Reading a nanobody interface on an IFT140 protein

The surface our nanobody covers is made of loops, strand residues and a small stretch of helix, with acidic side chains among polar and greasy ones. It belongs to the IFT140 second beta-propeller domain-containing protein of Gongylonema pulchrum. Nobody has measured binding here: every structure and outcome is a computed prediction.

Target: MQVAVVQCGLKKVSLINLRSAEQQQVIQLPITLKGLNVGEKYIAFWDEHQVALYEIVSATTASLQMQPATSFACSVSCAAVYQQGVCCIEADKLNFRTFQGTVKQTISMPEMEGDPMMLDINGSWMCVTNSNGFIRIYDLSAR

Starting nanobody: DVQLVESGGGLVQPGGSLRLSCAASESIVSRFRMAWYRQGPGEQRELVAVIRSDGSTRYADSVKGRFTISRDNAKNMVYLLMSNLRPEDTAVYYCNRIRGPPWGQGTQVTVSS

Numbering runs sequentially along each chain, not by an antibody scheme. Every round mutates the binder's running best, initially the starting design.

Q: The binder's F32, in CDR1, rests against target A91. Assuming the F32→M variant were built, would it beat the running best?

A: Probably not; it is predicted to fall far short. No reliable bound arrangement emerges. Flexible methionine may be a poor substitute for a flat, rigid ring.

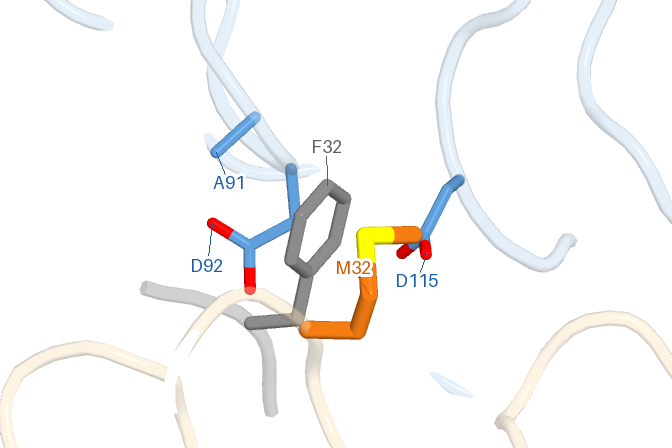
F32→M near target A91, D92 and D115, with the old side chain gray, the new one orange and target residues blue. The close-ups each come from a single predicted structure, whose polar contacts are dashed; a bond that most other predictions lack is treated as absent in the text.

Q: The binder's R33, also in CDR1, forms salt bridges with target D92 and D115, leans on E111 and hydrogen-bonds to the backbone of M109 and G114. If we make R33→H, do we lose affinity?

A: Yes, predicted affinity falls steeply, and the binder's placement becomes uncertain. Histidine is shorter and mostly neutral, so it probably cannot sustain that network.

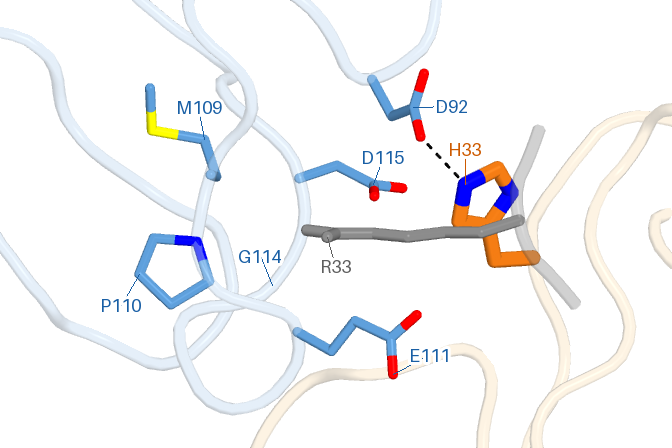
R33→H with target D92, M109, E111, G114 and D115.

Q: In CDR2, the binder's V50 sits against target E111. Is the V50→H variant going to bind worse?

A: Yes, much worse in the prediction, with no dependable docking. A polar ring may fit badly where a compact hydrocarbon sat.

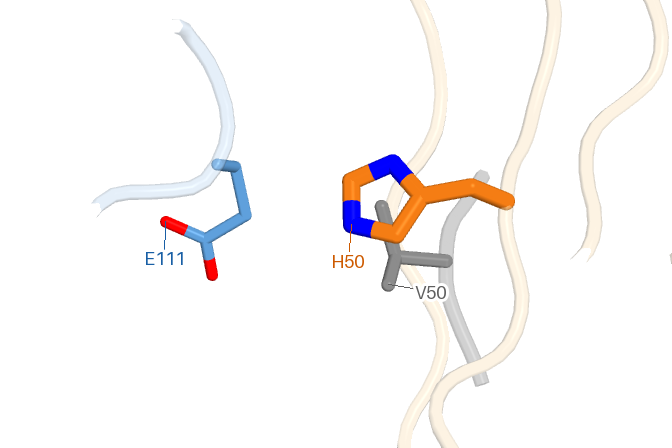
V50→H beside target E111.

Q: The binder's R99, in CDR3, hydrogen-bonds through its backbone to target S131. Would R99→E, if built, beat the running best?

A: Probably not; they are predicted to be even, so we keep arginine. Glutamate lies against target G114 and N132. That a charge reversal is tolerated suggests positive charge matters little here.

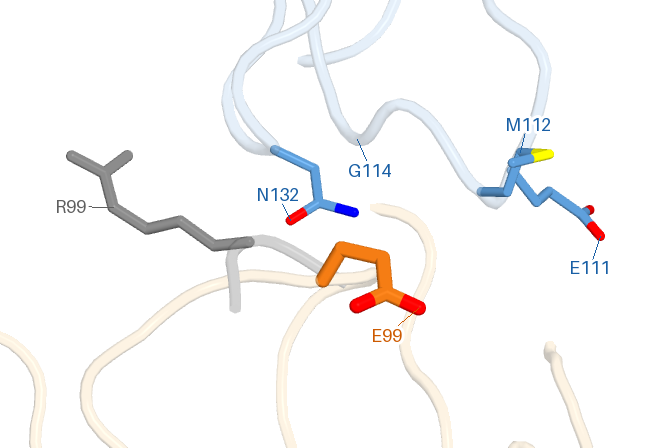
R99→E with target E111, M112, G114 and N132, the old binder laid onto the new pose.

Q: Next door, the binder's G100 just grazes target N132. If we make G100→K, do we lose affinity?

A: No, predicted affinity is kept, though without a gain glycine stays. Lysine finds no lasting partner. Binder R97 gains a salt bridge to target D115 and R99 meets N132, to no apparent net benefit.

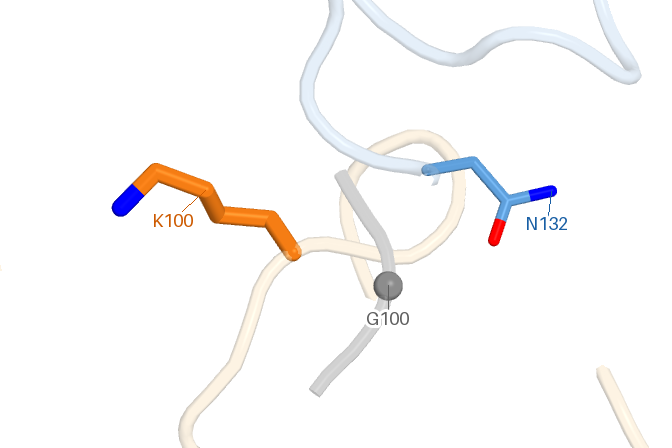
G100→K near target N132.

Q: Return to the binder's V50, against target E111. Is V50→A going to bind worse?

A: Yes, far worse by prediction, and the complex cannot be placed with confidence. Alanine may leave a gap beside E111. With histidine also disfavored, both size and character seem to matter.

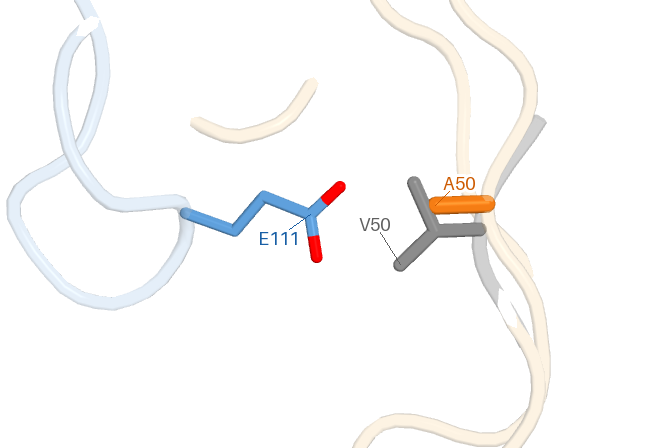
V50→A beside target E111.

Q: Binder R33 links the target's D92 and D115 to nearby backbone. Assuming R33→Q were built, would it beat the running best?

A: Probably not; it is expected to fall far short, with no trustworthy pose. Glutamine can donate hydrogen bonds, but it lacks the charge and reach this acidic site seems to need.

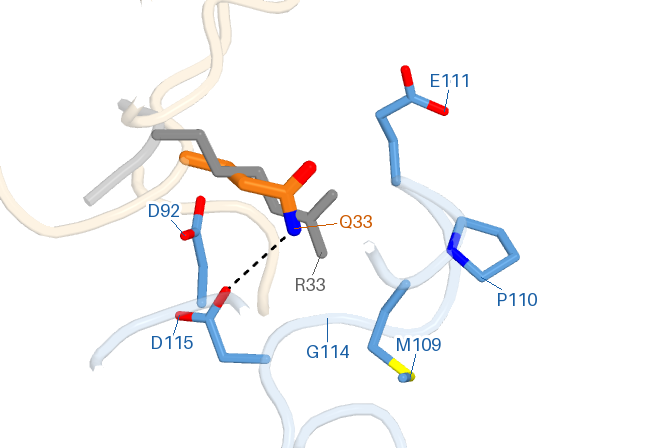
R33→Q with target D92, M109, E111, G114 and D115.

Q: Binder V50 still touches target E111. If we make V50→I, do we lose affinity?

A: No, modelled affinity holds level, and valine stays. Isoleucine keeps the E111 contact. Taken with alanine and histidine, this suggests a preference for a medium-sized, branched hydrocarbon.

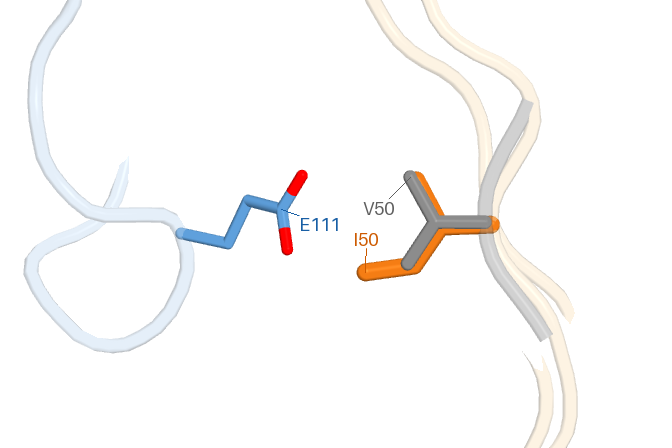
V50→I beside target E111.

Q: The binder's S30, in CDR1, has no lasting contact with the target. Is S30→R going to bind worse?

A: No, it is predicted to bind better, and it becomes the running best. Arginine has no steady partner either, but binder R31 now meets target A91, F32 meets D92, and R97 pairs with D115. The benefit may be indirect, through loop shape or attraction to an acidic surface.

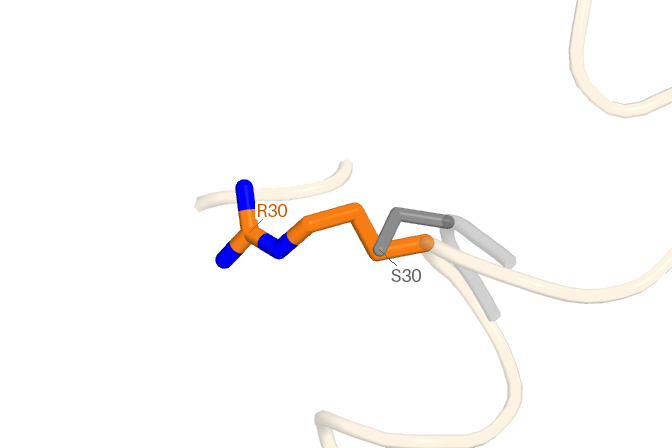
S30→R, with no target residue close enough to draw.

Q: The binder's P101, in CDR3, also makes no steady target contact. Would P101→R, added to S30→R, beat the running best?

A: Most likely, yes; predicted binding improves, and we carry both forward. R101 stays unpartnered while CDR1 rearranges. Binder R31 and F32 leave target A91, and F32 also leaves D92 for D115. R31 bonds backbone to backbone with D92, and R33's backbone bonds to D115. Added charge or the loss of proline's constraint could be responsible; the contacts cannot tell us which.

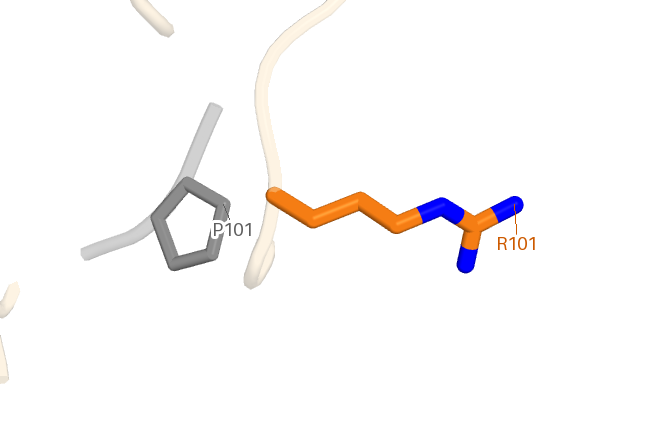
P101→R, with no target residue near enough to show.

Q: Binder F32 now nestles against target D115, M117 and S131. If we make F32→W, do we lose affinity?

A: Yes, computed affinity drops sharply, and no convincing complex forms. Tryptophan is aromatic but probably too bulky. Given the earlier methionine result, phenylalanine's particular shape seems to count.

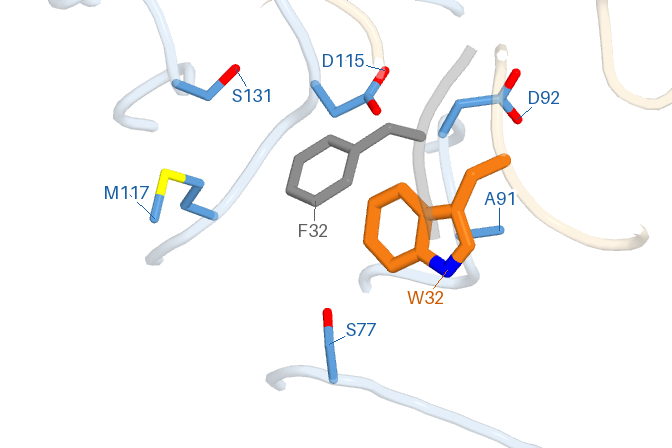
F32→W among target S77, A91, D92, D115, M117 and S131.

Q: Binder R99 now lies against target M112, with its backbone bonded to N132. Is R99→Y going to bind worse?

A: No, better, the prediction says, so Y99 joins R30 and R101 in the running best. Tyrosine keeps both interactions and also touches target E111. Its broad ring plausibly covers this bit of helix better than a slender charged chain.

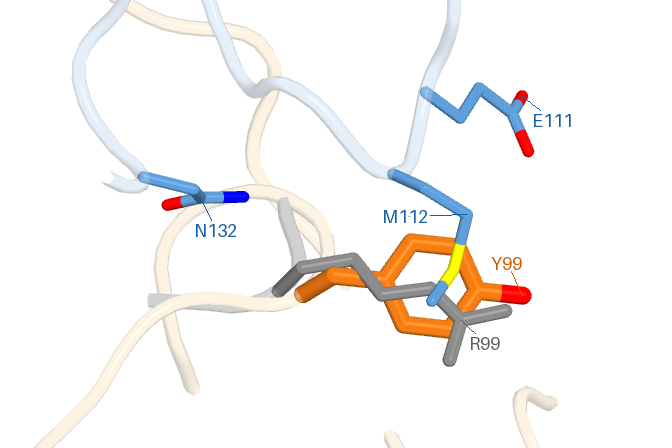
R99→Y with target E111, M112 and N132.

Q: Binder R33 still pairs with target D115, touches D92 and E111, and bonds to the backbone of M109 and G114. Would R33→L, if built, beat the running best?

A: Probably not; it is predicted to trail badly, with no settled pose. Leucine's side chain offers neither charge nor hydrogen bonds. Like histidine and glutamine, it points to a need for arginine's long reach and charged tip.

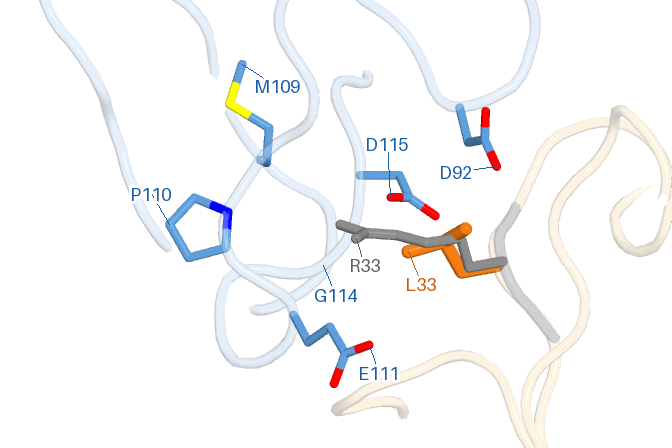
R33→L laid onto the earlier design's pose, with target D92, M109, E111, G114 and D115.

Q: Binder Y99 spans target E111 and M112 and bonds through its backbone to N132. If we make Y99→L, do we lose affinity?

A: Yes, predicted affinity falls a long way. Leucine touches M112 and N132 but loses E111 and the backbone bond, while binder F32 loses target S131. Greasiness alone seems insufficient; tyrosine's reach, flat face or polar tip may matter.

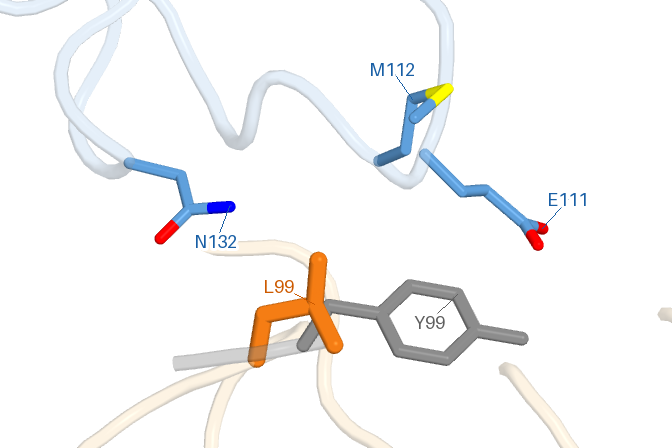
Y99→L with target E111, M112 and N132.

Q: Binder R30 only brushes target A91. Is the reversal, R30→S, going to bind worse?

A: Yes, it is predicted to be worse, so arginine stays. Serine makes no lasting contact. Direct contacts explain little, but the result agrees with an indirect benefit from R30.

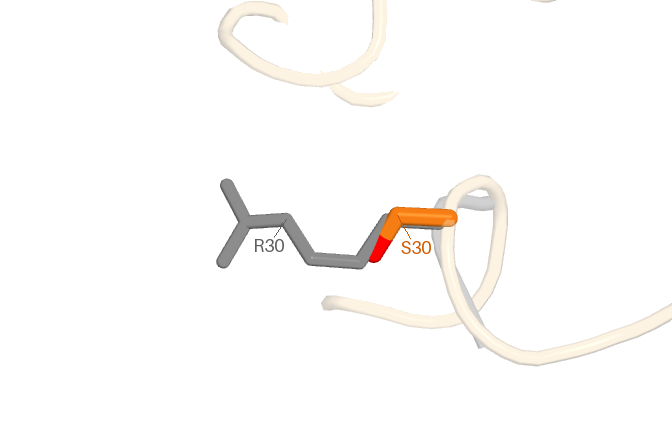
R30→S with the old binder laid onto the new pose and no target residue close enough to draw.

Q: The binder's I98, in CDR3, presses against target E111 and G114, its backbone bonded to N132. Would I98→T, if built, beat the running best?

A: Probably not; the prediction puts it far behind. Threonine hydrogen-bonds to target D115 and, through its backbone, to S131. Binder R31 and R33 pick up contacts with A91 and P110, but F32 loses M117 and S131, and R33 fits less closely against D115. The new polar bonds apparently cannot repay the lost packing.

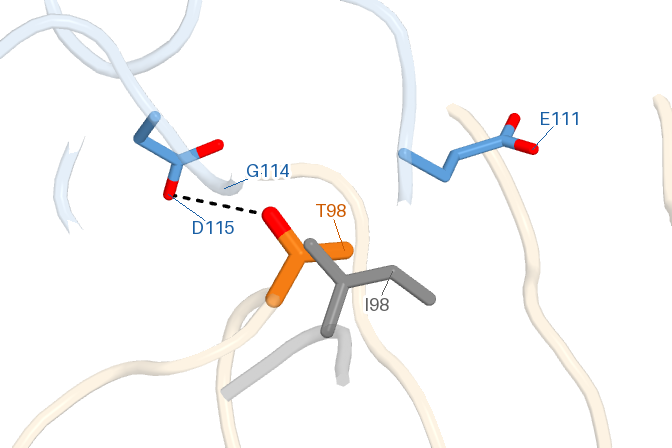
I98→T with target E111, G114 and D115.

Q: The binder's R52, in CDR2, began paired with target E111 but now only skims D92. If we make R52→K, do we lose affinity?

A: No, affinity is expected to hold, and we leave arginine in place. Lysine skims D92 too. Keeping the charge at so marginal a contact probably changes little.

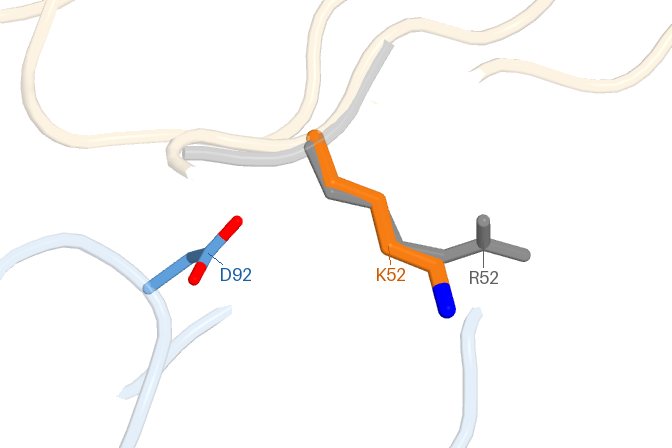
R52→K near target D92.

Q: The binder's R58, in CDR2, forms a salt bridge with target E111. Is R58→Y going to bind worse?

A: Yes, far worse in the model. Tyrosine finds no steady partner, and the binder shifts. Its R31 trades target S77 and D92 for S75 and A91, while F32 moves from D115 to A91. The salt bridge probably helped hold the whole orientation.

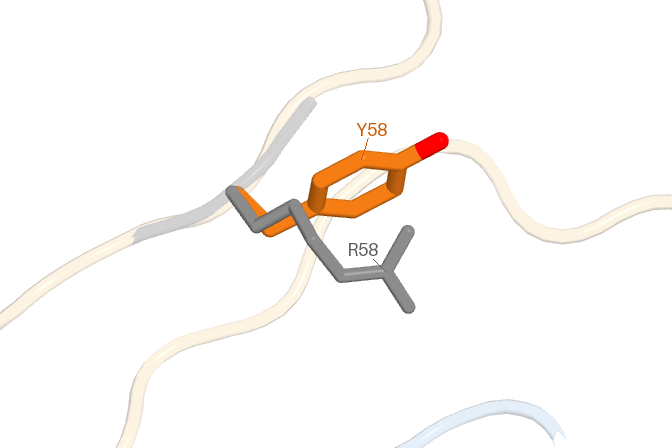
R58→Y with the old binder laid onto the new pose and no target residue near enough to show.

The overall best is S30→R/R99→Y/P101→R, predicted to bind far better than the start, with a confidently modelled interface.

Final nanobody: DVQLVESGGGLVQPGGSLRLSCAASESIVRRFRMAWYRQGPGEQRELVAVIRSDGSTRYADSVKGRFTISRDNAKNMVYLLMSNLRPEDTAVYYCNRIYGRPWGQGTQVTVSS

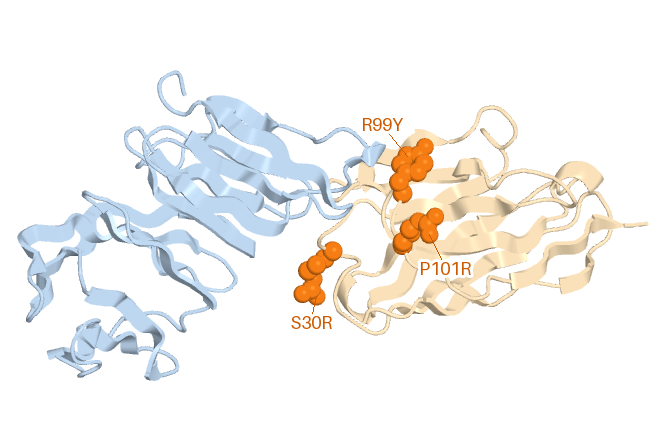
The final complex, with the target pale blue, the binder pale orange and side chains that differ from the start as orange spheres.

So what does this target want? The predictions favor positive charge placed precisely against its acidic patch: binder R33 at target D115 and the backbone of M109 and G114, and binder R58 at target E111. Binder R31, bonded to target S77, D92 and P116, and binder S53, bonded to D92, also contribute contacts, though neither was mutated.

Around these, the predictions favor close packing: phenylalanine at binder position 32 against target D115, M117 and S131, isoleucine at 98 against E111 and G114, tyrosine at 99 over E111 and M112, and valine or isoleucine at 50. Arginine at binder positions 30 and 101 is favored despite little direct contact, while 52 and 100 tolerate lysine.

They argue against giving up the arginines at 33 and 58, replacing the ring at 32 with methionine or tryptophan, putting alanine or histidine at 50, or using threonine at 98 or leucine at 99.